# Reshaping a nanobody against a HIT-like protein

Target, the cell-cycle regulation HIT-like protein from Candidatus Kinetoplastibacterium: MNDDCIFCKIIKKDLPAKIVFEDKEFIVFCDKNPIAKLHLLLVTRTHIESLQNISNNDSEWLGRMISIIPKLAIDNGCKDGFRIVSNAGINSGQEVPHLHFHILGGRDLHRKML

Starting nanobody: QVQLVESGGGLVQPGGRLRLSCAASGFTFSLYSMQWYRQSPGTERELVAAIISSGKRTDYGDSVKGRFTISRDNAKTTVYLEMNSLKPEDTATYYCSARRLIIQYWGRGTQVTVSS

Predicted starting complex, target first:
Amino acid sequence: MNDDCIFCKIIKKDLPAKIVFEDKEFIVFCDKNPIAKLHLLLVTRTHIESLQNISNNDSEWLGRMISIIPKLAIDNGCKDGFRIVSNAGINSGQEVPHLHFHILGGRDLHRKML
Amino acid sequence: QVQLVESGGGLVQPGGRLRLSCAASGFTFSLYSMQWYRQSPGTERELVAAIISSGKRTDYGDSVKGRFTISRDNAKTTVYLEMNSLKPEDTATYYCSARRLIIQYWGRGTQVTVSS
């Protein structure tokens, strides 16, 4: 068993997290070290390393995943806008090799990324 | 405030070795992934090596695999690049970089020159 993944540990409730939403396919929790007023992590319950591991066969559940985001952002005070980021692979800056989207919102969104 | 200061560059003969250091300050180092990039005049900056915040995963550019090793010491807020079996093609300015999602910081660079 590969129990080295911190997101898998959070899903199993072996590590604490502030959970905002969860269902049979996905879990959403607050980033422990936010870089914006809203910083949520939308995570697949199945351990999938990144978008690099996705194919056309995954389109239906990926659609369900993305469809969660607008309501999450609005319900958490970001009706005026939000940013979605997913880093795939270490060269992109992916820290945890478990597919997730960062949902960032608030007036203090960083503008340093090019 | 934020500083990344590279050191350890210099002139070395082919087949030689160097160790670069990048001392970081002004941010929470343990939350950032770290990278080494390099650039020769007239070329685009290229990724040499990357290491995640915990130090447990690394990756390398194809041209340096097996010869270079990236490591970090979170207690000393420092990232290192061990460079072995140096070739003239490794001649470049080497830049330290720190990345946290959409945030990225750069050092000023240190020169490495490999020539006979």
């Amino acid at each position: 068993m590969n129990d080295d993944c911190i997101f898998c540990k959070i899903i199993k409730k072996d590590l604490p997290a502030k959970i905002v939403f969860e269902d049979k396919e996905f879990i959403v929790f607050c980033d422990k070290n936010p870089i914006a007023k809203l910083h949520l992590l939308l995570v697949t319950r199945t351990h999938i390393e990144s978008l690099q591991n996705i194919s056309n066969n995954d389109s239906e559940w990926l659609g369900r995943m993305i469809s969660i985001i607008p309501k999450l952002a609005i319900d958490n005070g970001c009706k005026d806008g939000f940013r979605i980021v997913s880093n795939a692979g270490i060269n992109s800056g992916q820290e945890v090799p478990h597919l997730h989207f960062h949902i960032l919102g608030g007036r203090d969104l960083h503008r340093k990324m090019l | 405030q934020v500083q990344l200061v590279e050191s350890g560059g210099g002139l070395v003969q082919p087949g030689g070795r160097l160790r670069l250091s990048c001392a970081a300050s002004g941010f929470t180092f343990s939350l950032y992934s770290m990278q080494w990039y390099r650039q020769s005049p007239g070329t685009e900056r290229e990724l040499v090596a990357a290491i995640i915040s915990s130090g447990k995963r690394t990756d390398y550019g194809d041209s340096v695999k097996g010869r270079f090793t990236i490591s970090r010491d979170n207690a000393k807020t420092t990232v290192y690049l061990e460079m072995n079996s140096l070739k003239p093609e490794d001649t470049a300015t080497y830049y330290c970089s720190a990345r946290r999602l959409i945030i990225q910081y750069w050092g000023r660079g240190t020169q490495v020159t490999v020539s006979s």

The site had a hydrophobic patch formed by target Ile35, Val85, His102 and Leu104, with Asp31 and Asn33 nearby, and a helix and loop running from Ile90 to Pro97. The starting binder met the patch with CDR3 and the helix and loop mainly with CDR2. Numbering is sequential along each chain, without an antibody scheme.

Every structure and effect on binding here was computed from a modelled interface, not measured.

## 1. I52L+L101I

Binding after I52L+L101I was predicted to be stronger. Binder Leu52 kept isoleucine's contacts with target Ile90 and Glu95. Ile101 retained target Ile35 and His102, gave up Val85 and Leu104, and gained a backbone hydrogen bond to Asn87. Binder Arg99 also bonded to the target Ser92 backbone, so the branched isoleucine may have reseated CDR3. This variant became the baseline.

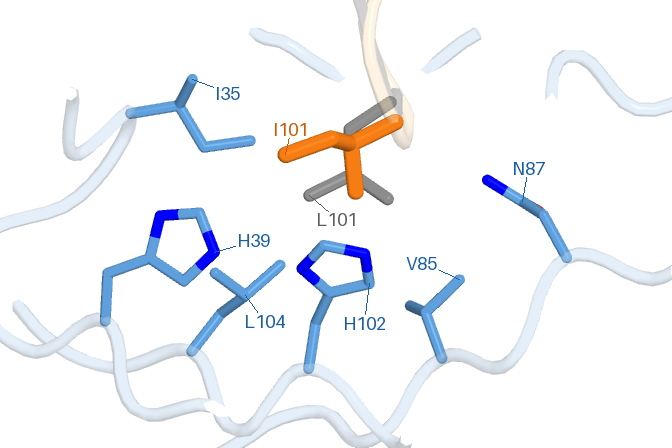
L101I near target Ile35, Asn87 and His102, with the old side chain gray, the new one orange and target residues blue. Only one of the repeated predictions is pictured each time, with dashes for its possible hydrogen bonds; some don't hold up in repeat predictions, and the text doesn't count them.

## 2. L31V+S53A

In a word, the prediction for L31V+S53A was worse. In CDR1, the shorter Val31 only grazed target Asn33. Ala53 kept its backbone hydrogen bond to target Glu95 but lacked the hydroxyl for the second one. Both new CDR3 hydrogen bonds also disappeared, and the baseline stood.

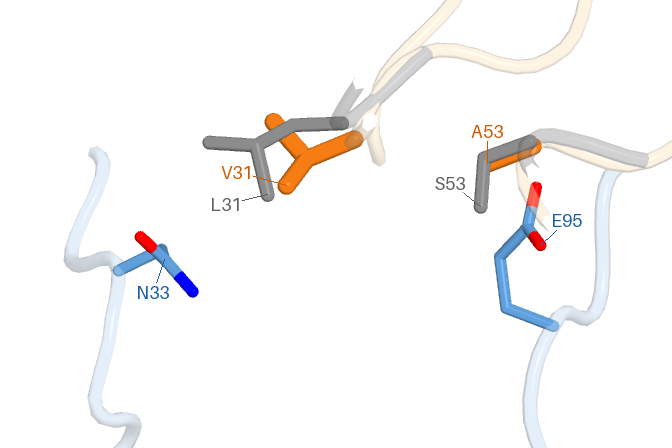
L31V and S53A with target Asn33 and Glu95.

## 3. R99D+I101M

The modelled interaction of R99D+I101M lost a great deal of strength against the baseline. No reliable pose emerged, leaving no new contacts to read. Reversing the charge beside target Ser92, or putting flexible methionine against Ile35 and His102, could have unsettled CDR3. Neither was kept.

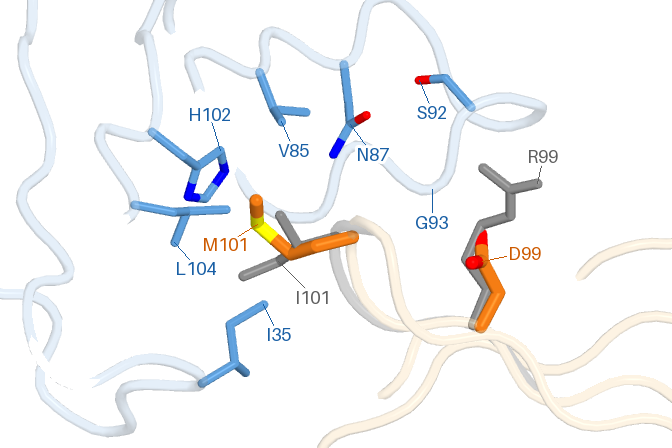
R99D and I101M with target Ile35, Ser92 and His102.

## 4. I101L+I103V

Compared with the baseline, I101L+I103V produced much looser predicted binding. Again the binder could not be placed with confidence. Both isoleucines had rested on target Ile35, with Ile103 also reaching Lys112, so even these conservative substitutions may have spoiled a close fit. Both were dropped.

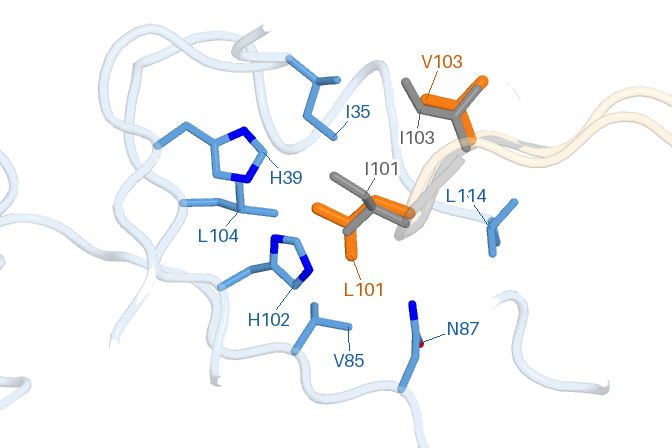
I101L and I103V with target Ile35, Asn87 and His102.

## 5. L52T+R99Q

Predicted affinity for L52T+R99Q was essentially unaltered. The smaller Thr52 held target Ile90 but lost Glu95, while binder Arg57 picked up Pro97. Gln99 preserved the hydrogen bond to the target Ser92 backbone, which evidently needed no positive charge. The baseline remained.

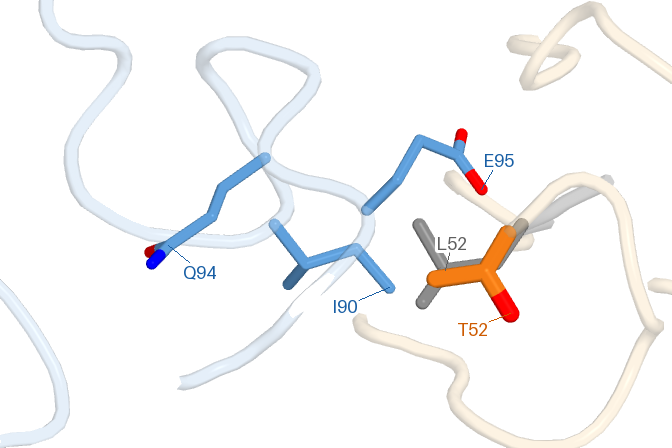
L52T with target Ile90, Gln94 and Glu95.

## 6. R99L+Q104R

Binding after R99L+Q104R was computed to be stronger. Leu99 surrendered the Ser92 hydrogen bond and merely brushed target Ser92, Gly93 and Leu114. Binder Arg104, however, lay against Leu114, which glutamine had hardly reached. Arginine's long aliphatic stem suits such packing and may have outweighed the lost bond. Both were carried forward.

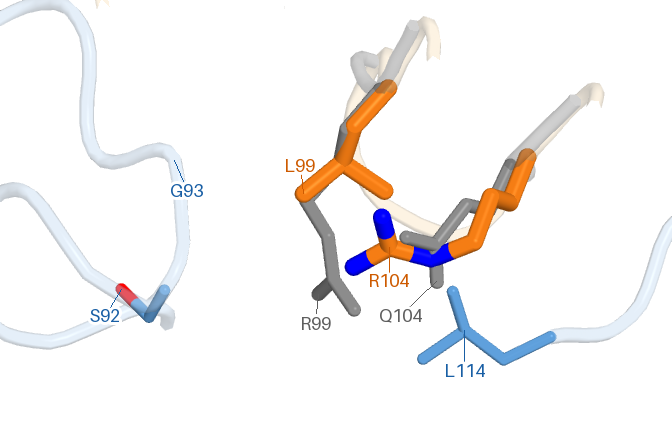
R99L and Q104R with target Ser92, Gly93 and Leu114.

## 7. L52R+Y105L

I would sum up the prediction for L52R+Y105L as worse. Arg52 kept target Ile90 and Glu95, added Pro97 and hydrogen-bonded to the Gln94 backbone. Binder position 105 made no steady contact with either side chain. The contacts did not explain the decline, though partly burying a charge can be costly. The pair was discarded.

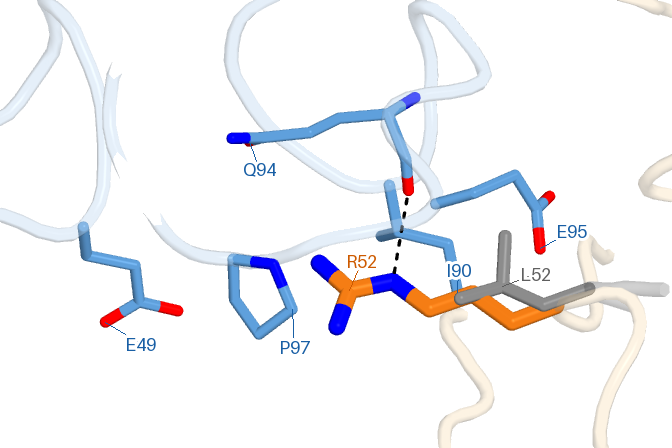
L52R with target Ile90, Gln94, Glu95 and Pro97.

## 8. L99H+R104W

The L99H+R104W variant lost predicted strength against the baseline. His99, like leucine, only skimmed the target, here at Asn87, Ser92 and Gly93. Trp104 rested on target Leu114 as arginine had. The rings bought no new packing and perhaps fitted less easily, so the baseline stayed.

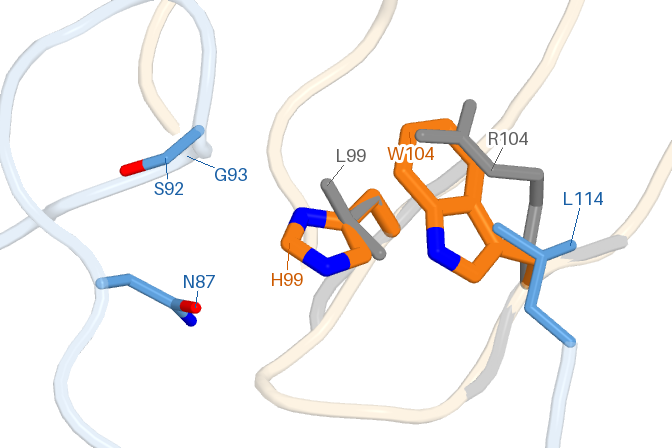
L99H and R104W with target Asn87, Ser92, Gly93 and Leu114.

## 9. T58Y+D59N

Relative to the baseline, T58Y+D59N gave tighter modelled binding. Tyr58 was as marginal to target Ile90 as threonine had been. Asn59 stayed against Ile90 and added a hydrogen bond to Asn91, plausibly because an amide can donate where a carboxylate cannot. Binder Leu52 gained target Gly93 and Gln94, and Arg57 gained Ile90, suggesting a snugger CDR2. This became the baseline.

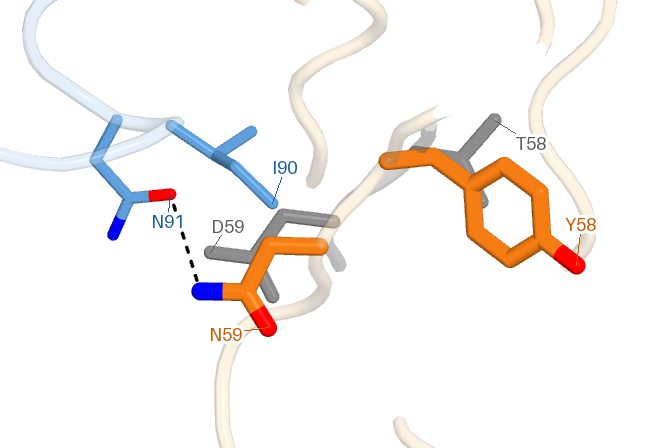
T58Y and D59N with target Ile90 and Asn91.

## 10. R57S+Y105H

Expected affinity for R57S+Y105H was severely compromised. Arg57 had spanned target Ile90 and Pro97, whereas the short serine held neither, and His105 stayed clear of the target like tyrosine. Binder Tyr58 settled on Ile90, but Leu47 lost Asn91 and Leu52 lost Gly93 and Gln94. Arginine had probably braced this side of the interface, and the baseline was retained.

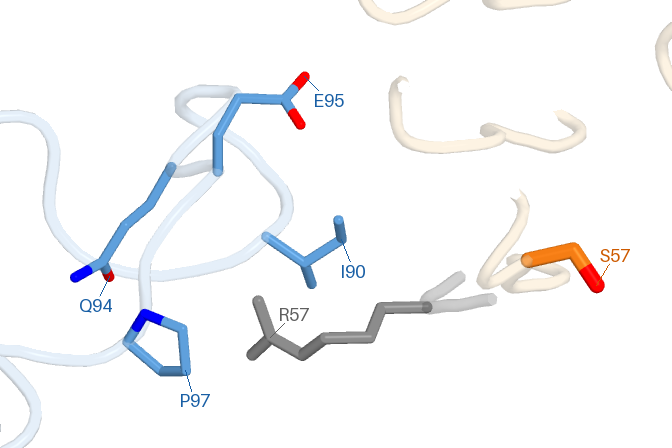
R57S with target Ile90 and Pro97.

## 11. S54D+Y105W

Binding after S54D+Y105W was predicted to be about the same. Neither original residue had steadily touched the target; now Asp54 grazed Glu95 and Trp105 leaned on Lys112. Binder Arg57 traded Pro97 for a hydrogen bond to the Glu95 backbone, and Ile102 lost Leu114. Gains and losses apparently cancelled, and neither substitution was adopted.

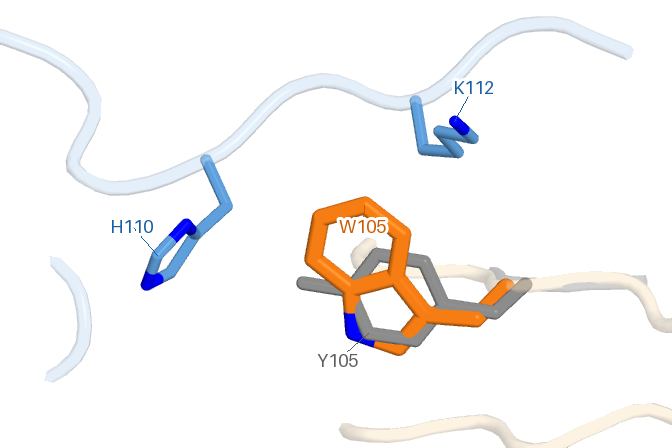
Y105W with target His110 and Lys112.

## 12. I101L+I103Y

One word for the computed effect of I101L+I103Y would be worse. Leu101 added target Leu104 but lost the backbone bond to Asn87. Tyr103 kept Ile35 while exchanging His110 and Lys112 for Arg111. Binder Arg100 lost its salt bridge with target Asp31, and Ile102 left Val85 and Leu114, suggesting that the new shapes displaced CDR3. The baseline held.

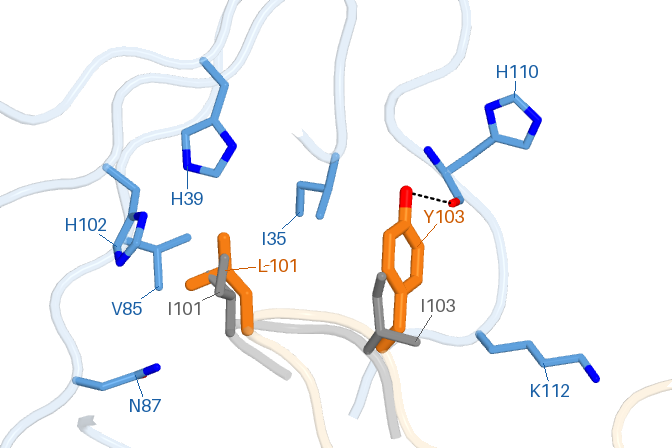
I101L and I103Y with target Ile35, Asn87, His110 and Lys112.

## 13. L52R+R57L

The predicted interaction of L52R+R57L fell far below the baseline in strength. Arg52 again reached target Pro97 and the Gln94 backbone, but gave up Gly93. Leu57 kept only Ile90, and binder Ile102 lost Leu114. Swapping leucine and arginine conserved the charge, so their placement seemed to matter. The swap was set aside.

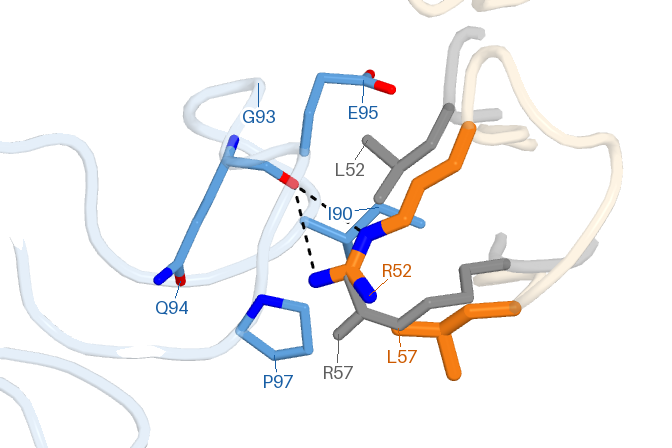
L52R and R57L with target Ile90, Gln94 and Pro97.

## 14. N59Y+R100P

Against the baseline, N59Y+R100P yielded far looser predicted binding. No dependable pose was found. Proline could supply neither Arg100's salt bridge to target Asp31 nor its hydrogen bond to the Asn33 backbone, and it restricts loop geometry. Tyrosine replaced the compact amide bonded to target Asn91. Either might have been responsible, and neither was kept.

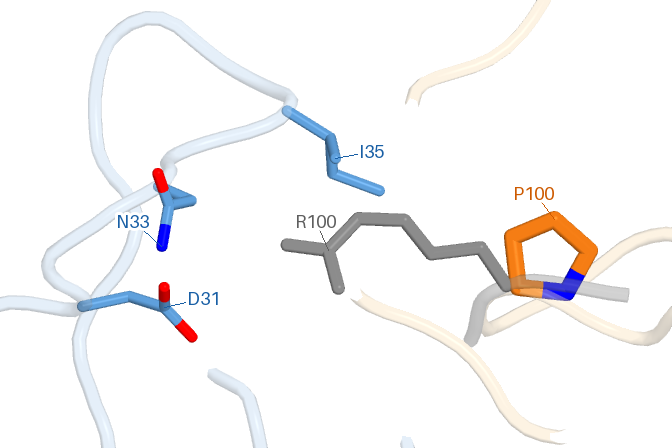
R100P with target Asp31, Asn33 and Ile35.

## 15. Y58T+I101L

Modelled affinity for Y58T+I101L was badly compromised. Leu101 once more gained target Leu104 and forfeited the Asn87 bond. Thr58 skimmed Ile90 as tyrosine had, yet binder Leu52 and Arg57 lost the contacts gained in variant 9, although Asn59 remained. Tyr58 may therefore have supported CDR2 indirectly. Both reversions were dropped.

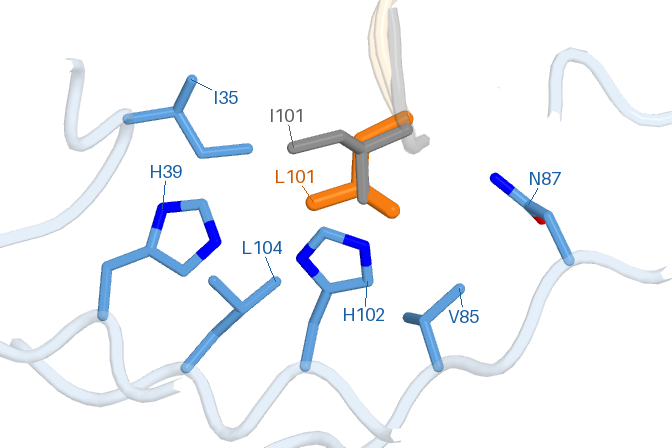
I101L with target Ile35, Asn87 and Leu104.

## 16. N59D+I102L

Binding after N59D+I102L was expected to be much weaker. Asp59 lost the hydrogen bond to target Asn91 and most of its hold on Ile90. Binder Leu102 abandoned target Val85, Leu104 and Leu114 for Met113, and Leu52 lost Gln94. Both loops seemed less well seated, and the baseline was unchanged.

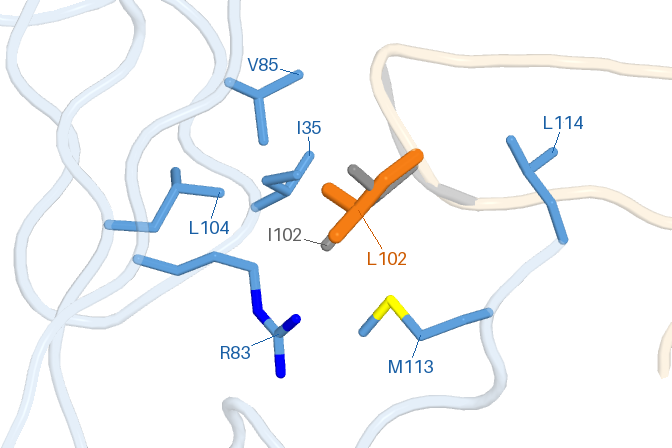
I102L with target Val85, Leu104, Met113 and Leu114.

## What the predictions favor

The best design was variant 9, carrying I52L+T58Y+D59N+R99L+L101I+Q104R. It had a confidently modelled interface and was predicted to bind far better than the start.

Final sequence: QVQLVESGGGLVQPGGRLRLSCAASGFTFSLYSMQWYRQSPGTERELVAAILSSGKRYNYGDSVKGRFTISRDNAKTTVYLEMNSLKPEDTATYYCSALRIIIRYWGRGTQVTVSS

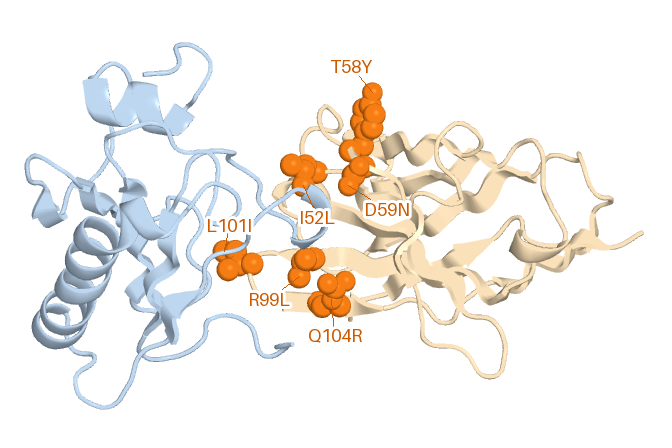
The final complex, with the target pale blue, the binder pale orange and side chains that differ from the start as orange spheres.

Substitutions always came in pairs, so individual preferences are inferences. In CDR3, the predictions favored isoleucine at binder positions 101 to 103, covering the patch around target Ile35 and Val85, with the Ile101 backbone bonded to Asn87. Arginine suited both flanks, pairing with target Asp31 from position 100 and lying on Leu114 from position 104.

In CDR2, they favored Leu52 and the long Arg57 around target Ile90, the Ser53 hydroxyl at Glu95, and the neutral Asn59 amide at Asn91, perhaps supported by Tyr58. Binder Leu31 and Leu47 completed the edges against target Asn33 and Asn91.

The changes to avoid were those found only in poorer variants, notably replacing the CDR3 isoleucines (even with leucine), shortening Arg57, and introducing arginine at 52 or proline at 100. Extra contacts alone did not ensure better predicted binding; the fit of each loop as a whole seemed to matter more.